Biochemist: The target is a helix-turn-helix domain protein: MRKASENIRAILAENIRNFRHKKNFSQEELAEKCGLHRTYIGSVERGERNVTLSTLEVLASTLGVSVPELLSKDARP

The starting minibinder is: SRFRRLRRKLRRAIRLAKRKGLPEATRIAKDLLVALMRDEAQGEEEFRSEYIAFFENLLGDFSREFFTPDEIAGINQ

Backbone model:
Amino acid sequence: MRKASENIRAILAENIRNFRHKKNFSQEELAEKCGLHRTYIGSVERGERNVTLSTLEVLASTLGVSVPELLSKDARP
Amino acid sequence: SRFRRLRRKLRRAIRLAKRKGLPEATRIAKDLLVALMRDEAQGEEEFRSEYIAFFENLLGDFSREFFTPDEIAGINQ
């Protein structure tokens, strides 16, 4: 086991941040493209919130990835 | 276990979505199952519990979006 307390919110947060950076989107740009507020994106990227299914689908589509990729500990483009 | 029960519910959701002719719902449910299977609930109990709870919430959101209450009850048997 690589980490004792890693959780899915942290995995999602890291993946969204990494894929956002690959697209060269600011949090504000990602939020705008998803129809979300920047503070919501910030909260998700800090591991502070669970997302709804609809939000997860929009995030994946906007970032050009699949839902499994967003939720994977070993996310590979 | 909760993991095995969750996997079973996702398989039921896939079968129901296929029967109803809902290709988008079928794809989403399959994606959730793939994500669940990739990361198997391994490691520390805290991580496993949070991981399962997160997917339970996603399945709930998915089910309310695509299925009737009676259908949801059948999936959760």
């Amino acid at each position: 086991m690589r980490k004792a307390s890693e959780n899915i919110r942290a995995i999602l947060a890291e993946n969204i941040r990494n894929f956002r950076h690959k697209k060269n989107f600011s949090q504000e740009e990602l939020a705008e493209k998803c129809g979300l507020h920047r503070t919501y994106i910030g909260s998700v990227e800090r591991g502070e919130r669970n997302v709804t299914l609809s939000t997860l689908e929009v995030l994946a589509s906007t970032l050009g990835v699949s839902v499994p990729e967003l939720l994977s500990k070993d996310a590979r483009p | 276990s909760r993991f095995r029960r969750l996997r079973r519910k996702l398989r039921r959701a896939i079968r129901l979505a296929k029967r109803k002719g809902l290709p988008e719902a079928t794809r989403i449910a399959k994606d959730l199952l793939v994500a669940l299977m990739r990361d198997e609930a391994q490691g520390e109990e805290e991580f496993r519990s949070e991981y399962i709870a997160f997917f339970e919430n996603l399945l709930g959101d998915f089910s309310r979006e695509f299925f009737t209450p009676d259908e949801i009850a059948g999936i959760n048997q």

Any effect on binding that we discuss, like every structure, is computed rather than measured.

What happens with the binder substitutions A35W, F47S and F55V?

Structural biologist: The calculation strongly disfavors them. In the parent, meaning the best design so far, Ala35 in helix 2 touches target Pro68 and Leu71. In helix 3, Phe47 meets target Glu6 and Asn7, and Phe55 meets Leu71. The variant has no reliable placement, perhaps because it crowds one spot while hollowing out others.

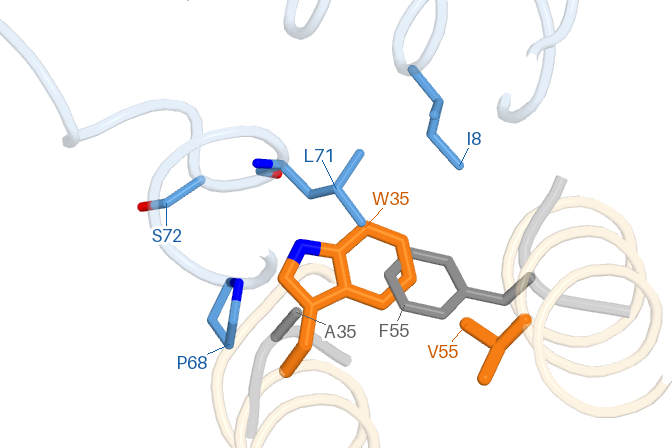
A35W and F55V near target Ile8, Pro68 and Leu71, with old side chains gray, new ones orange and target residues blue. Each close-up shows one of several predicted models, with close polar atoms joined by dashes; the text follows the consensus of the predictions, so the two can differ.

Biochemist: What about D39E, E44H and E50S?

Structural biologist: That set is disfavored. Binder Asp39 only grazes target Leu71, Ser72 and Lys73, Glu50 brushes target Asn7 and Ile8, and loop residue Glu44 has no steady partner. These marginal contacts don't explain the result, and the new ones are uncertain.

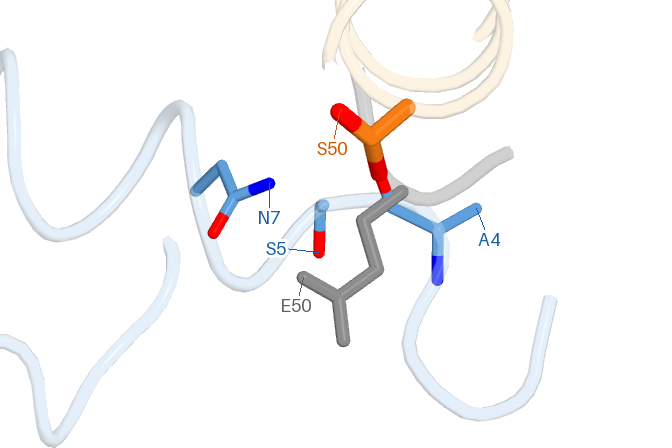
E50S beside target Ala4, Ser5 and Asn7.

Biochemist: And E50R alone, in helix 3?

Structural biologist: It is strongly disfavored. Despite the glutamate's light contact, replacing it with arginine leaves no convincing complex. I infer that this part of the target tolerates a positive charge poorly.

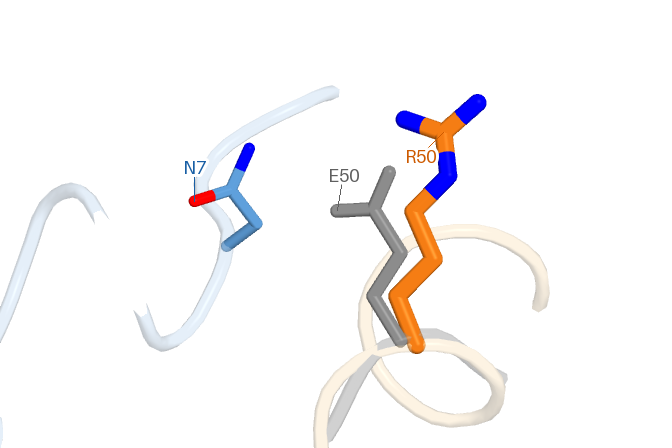
E50R overlaid on the parent's pose, near target Asn7.

Biochemist: The next step combines D31N, F54I and F55L.

Structural biologist: The calculation heavily disfavors it. Binder Asp31 rests on target Pro68, Phe54 on target Ile8, Asn50 and Leu71, and Phe55 on Leu71 too. The variant's position is unresolved. Smaller aliphatic side chains may cover this largely hydrophobic patch less well than the rings, but no single substitution can be blamed.

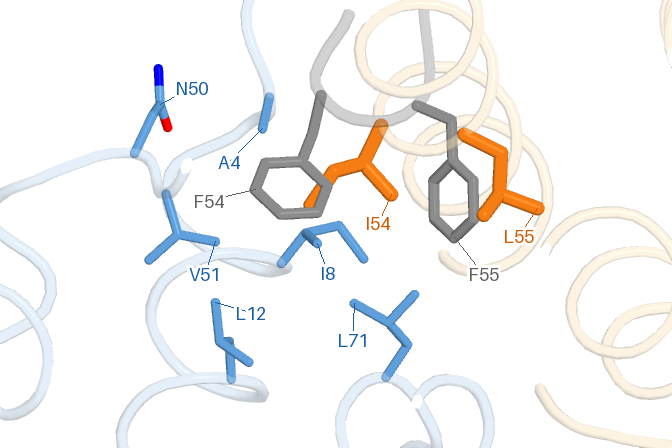
F54I and F55L among target Ile8, Asn50 and Leu71.

Biochemist: How does D31L, in helix 2, fare?

Structural biologist: It comes out disfavored. The aspartate lies against target Pro68, while the leucine variant has no dependable fit. Leucine might seem a natural neighbor for proline, but a short or polar side chain may matter more here.

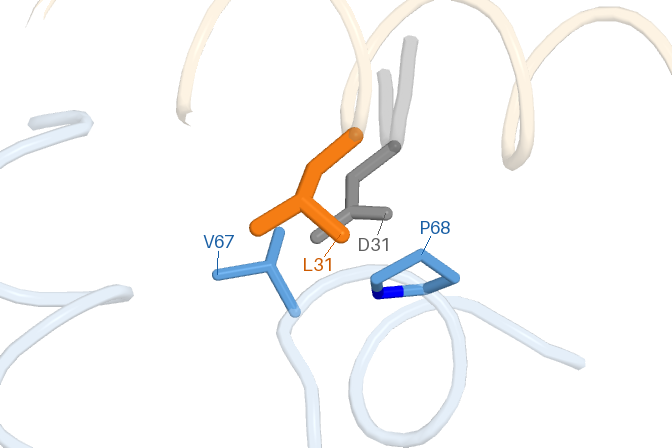
D31L next to target Val67 and Pro68.

Biochemist: What of V34Y, D39N and F55L?

Structural biologist: The calculation is essentially indifferent, so the parent stays. Binder Tyr34 leans on target Pro68 as valine does, and Asn39 remains peripheral. Leu55 retains only a faint contact with target Leu71, while binder Tyr51 gains a hydrogen bond to that residue's backbone. The gain may offset the loss.

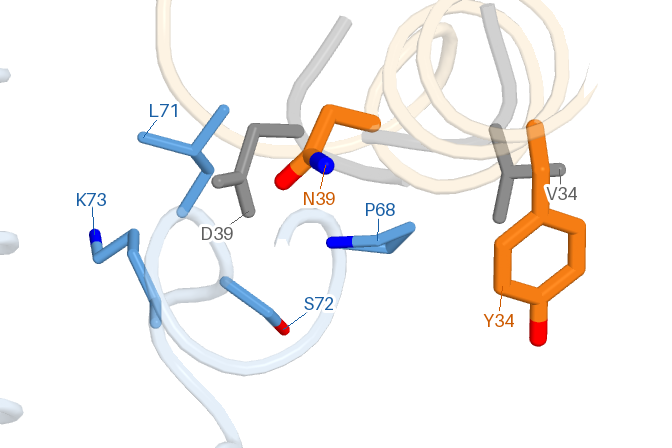
D39N and V34Y with target Pro68, Leu71, Ser72 and Lys73.

Biochemist: And I28Y, in helix 2?

Structural biologist: That is strongly disfavored. The isoleucine fits against target Leu53 and Glu57, and with tyrosine the binder cannot be placed with confidence. The longer, rigid ring is plausibly too big for the space.

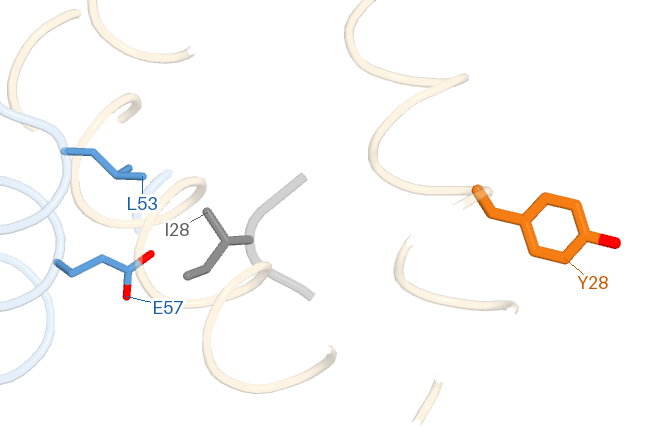
I28Y overlaid on the parent's pose, beside target Leu53 and Glu57.

Biochemist: What do A35F, E44L and D61I do?

Structural biologist: Together they are disfavored by a wide margin. The parent's Ala35 sits against target Pro68 and Leu71, its Glu44 lacks a lasting contact, and its Asp61 skims target Thr52 and Leu53. No trustworthy arrangement emerges. A large ring at 35 again suggests crowding, though other substitutions accompany it both times.

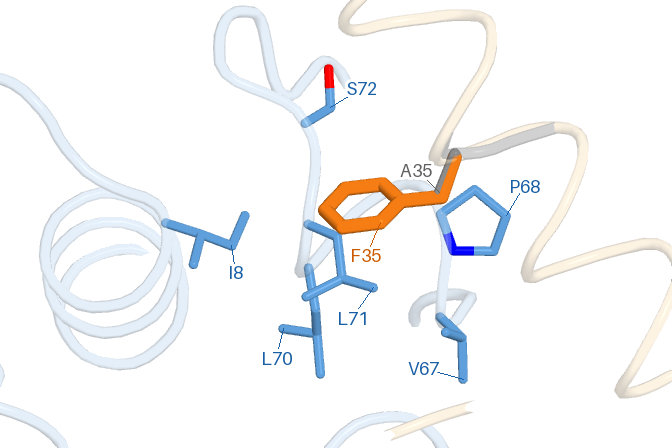
A35F overlaid on the parent's pose, near target Ile8, Pro68 and Leu71.

Biochemist: How about D31H?

Structural biologist: The calculation disfavors it. Aspartate's contact with target Pro68 gives way to an uncertain complex. Histidine is polar, so polarity alone seems insufficient, and aspartate's small size or charge may be what counts.

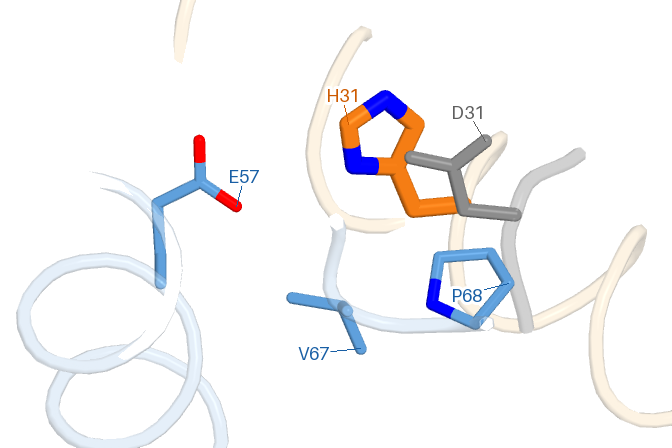
D31H near target Glu57, Val67 and Pro68.

Biochemist: And E50Y?

Structural biologist: It is also disfavored. The glutamate's glancing contacts with target Asn7 and Ile8 explain little, and tyrosine's are unresolved. A preference for negative charge would fit, since the variants that remove it suffer less than the one that reverses it.

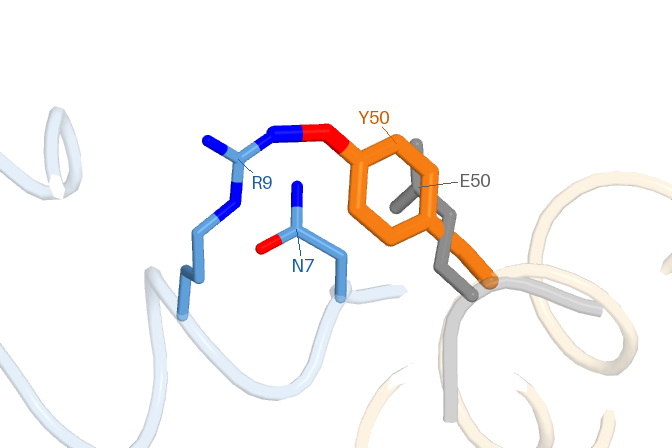
E50Y beside target Asn7 and Arg9.

Biochemist: Suppose I28Y comes with D31S and F54I.

Structural biologist: Then the design is strongly disfavored. The substitutions alter the residues facing target Leu53 and Glu57, Pro68, and the patch around Ile8, and no clear binding mode remains. I28Y is very costly alone, so this says little about its companions.

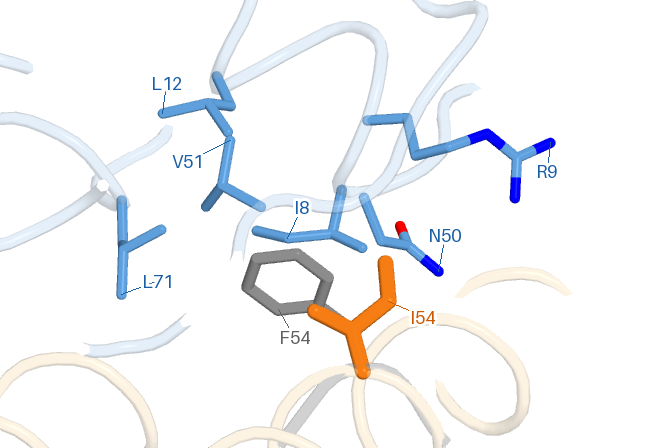
F54I overlaid on the parent's pose, among target Ile8, Asn50 and Leu71.

Biochemist: What comes of L32K, Q42N and L58F?

Structural biologist: The calculation sharply disfavors them. Binder Leu58, in helix 3, nestles against target Leu53 and Leu56, while Leu32 and Gln42 in helix 2 make no consistent target contact. The variant's placement is doubtful. Phenylalanine may fit the target's leucines badly, or lysine may disturb the binder's own packing.

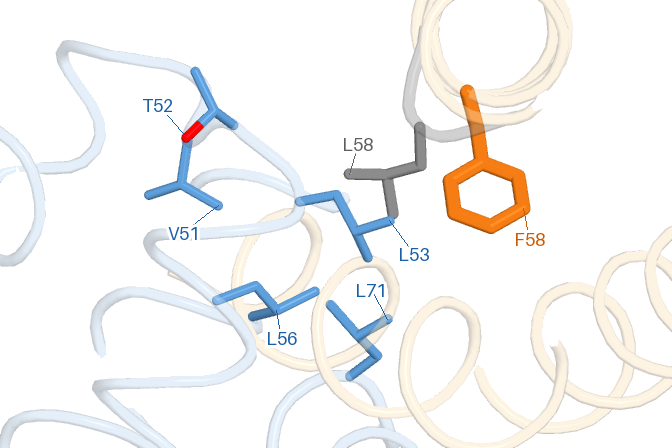
L58F overlaid on the parent's pose, near target Leu53, Leu56 and Leu71.

Biochemist: And F54L by itself?

Structural biologist: It is strongly disfavored. Phenylalanine spans target Ile8, Asn50 and Leu71, whereas leucine yields no credible complex. Both are hydrophobic, so this isolated change suggests that the ring's reach and flat shape matter.

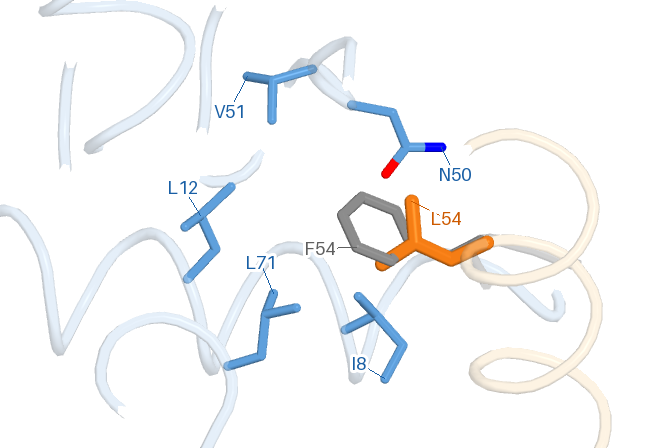
F54L among target Ile8, Leu12, Asn50 and Leu71.

Biochemist: What about R27M, in helix 2?

Structural biologist: That step is disfavored. The arginine forms a salt bridge with target Glu57. Methionine is long but uncharged, and losing that pairing probably explains why the variant has no well-defined position.

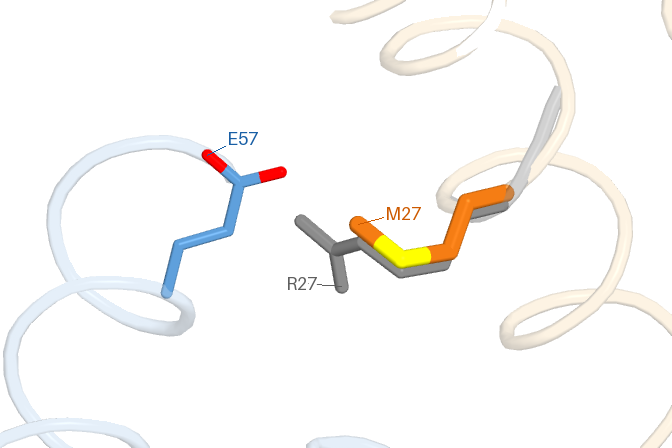
R27M beside target Glu57.

Biochemist: How do L32F, R38M and F55V fare?

Structural biologist: They are heavily disfavored. In the parent, Leu32 has no regular target partner, Arg38 lightly touches target Pro68, Glu69 and Ser72, and Phe55 presses on target Leu71. The new contacts can't be read reliably. Valine may be too short at 55 where leucine can suffice, but neither appears alone.

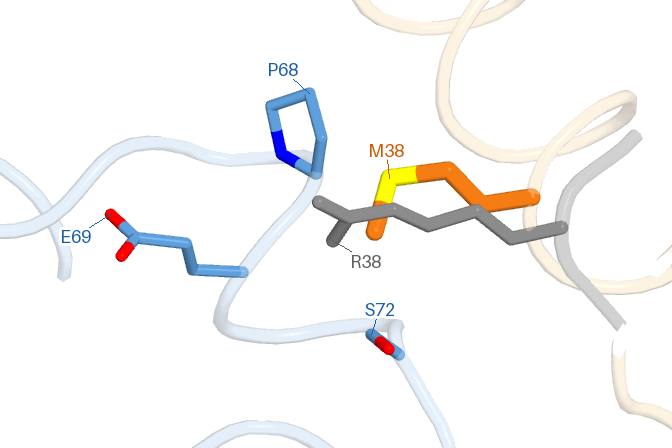
R38M near target Pro68, Glu69 and Ser72.

Biochemist: Next come G43I, F47Y and Y51A.

Structural biologist: The calculation strongly favors them, and all three carry forward into a new parent. Binder Ile43 reaches target Ile11 from a loop where glycine offers no side chain. Tyr47 keeps the ring's contacts with target Glu6 and Asn7, while Ala51 gives up most of tyrosine's packing on target Ile8. Binder Gln42 also gains a hydrogen bond to the backbone of target Lys73. Added hydrophobic contact or reduced bulk at 51 could help, but the contributions can't be separated.

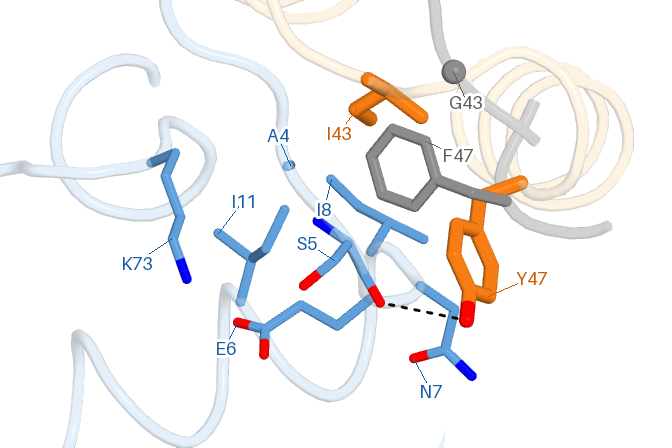
F47Y and G43I with target Glu6, Asn7, Ile11 and Lys73.

Biochemist: On that parent, what do Y47H, E50Y and A51L do?

Structural biologist: They are strongly disfavored. These helix 3 positions face target Glu6, Asn7 and Ile8, and the variant finds no definite fit. E50Y is already unfavorable alone in the earlier parent, and a smaller ring at 47 or renewed bulk at 51 may add to the cost.

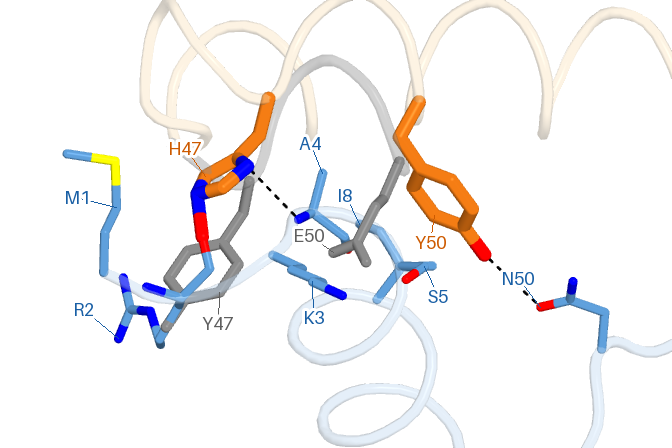
Y47H and E50Y near target Lys3, Ala4, Ser5 and Ile8.

Biochemist: And F62W, in helix 3?

Structural biologist: The calculation disfavors it strongly. Tryptophan still lies on target Leu53, as phenylalanine does, and binder Leu32 even gains contact with that residue. The contacts don't explain the result, though the larger ring may strain the local packing.

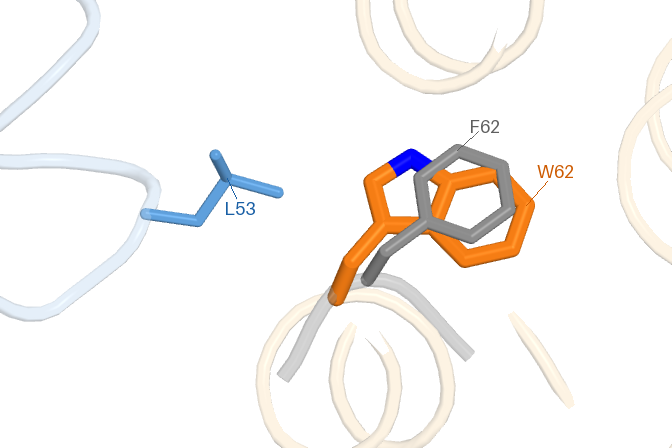
F62W beside target Leu53.

Biochemist: What does D39V do in helix 2?

Structural biologist: It is favored and joins the parent. Where aspartate only brushes target Ile8, Leu71, Ser72 and Lys73, valine settles against Ile8. Binder Gln42 gains contact with target Ser72, while Ile43 loses its contact with target Ile11. A small hydrophobic side chain probably suits Ile8 better than a carboxylate, which is costly to take out of water.

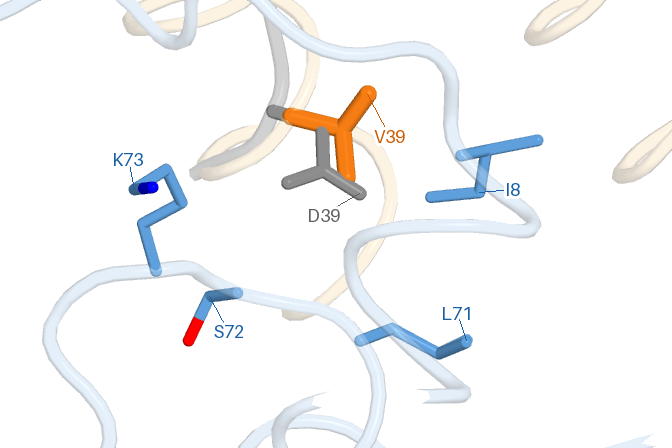
D39V with target Ile8, Leu71, Ser72 and Lys73.

Biochemist: Which design is best overall?

Structural biologist: The one carrying D39V, G43I, F47Y and Y51A. It is strongly favored over the start, and its interface is predicted with confidence. Its sequence is: SRFRRLRRKLRRAIRLAKRKGLPEATRIAKDLLVALMRVEAQIEEEYRSEAIAFFENLLGDFSREFFTPDEIAGINQ

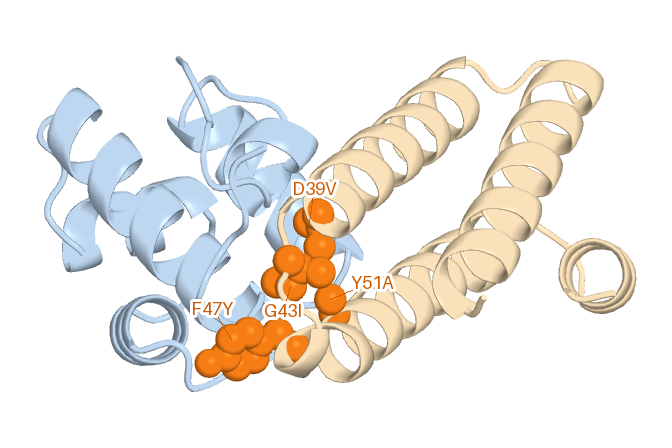
The whole final complex, with the target pale blue, the binder pale orange and side chains that differ from the start as orange spheres.

Biochemist: So what does this target want from a binder?

Structural biologist: The predictions favor a closely fitted hydrophobic face on helices 2 and 3. Binder Ile28, Leu58 and Phe62 gather around target Leu53, Val34 and Ala35 cover target Pro68, and Val39, Phe54 and Phe55 cover target Ile8 and Leu71. Single substitutions support isoleucine at 28, valine at 39, and phenylalanine at 54 and 62.

Around that face, they favor complementary polar groups. In the final model, binder Arg27 pairs with target Glu57 and binder Glu50 with target Arg9, which may explain the charge preference at 50. Binder Gln42 and Asp61 hydrogen-bond to the target backbone at Lys73 and Leu53, respectively. Aspartate is preferred at 31 despite the like charge of target Glu57 nearby. The binder's Ile43, Tyr47 and Ala51 are supported only as a set.

The predictions argue against larger rings at 28 or 62, a smaller side chain at 54, and giving up the charges at 27, 31 or 50. Less certainly, they also discourage bulk at 35 or 58 and valine at 55.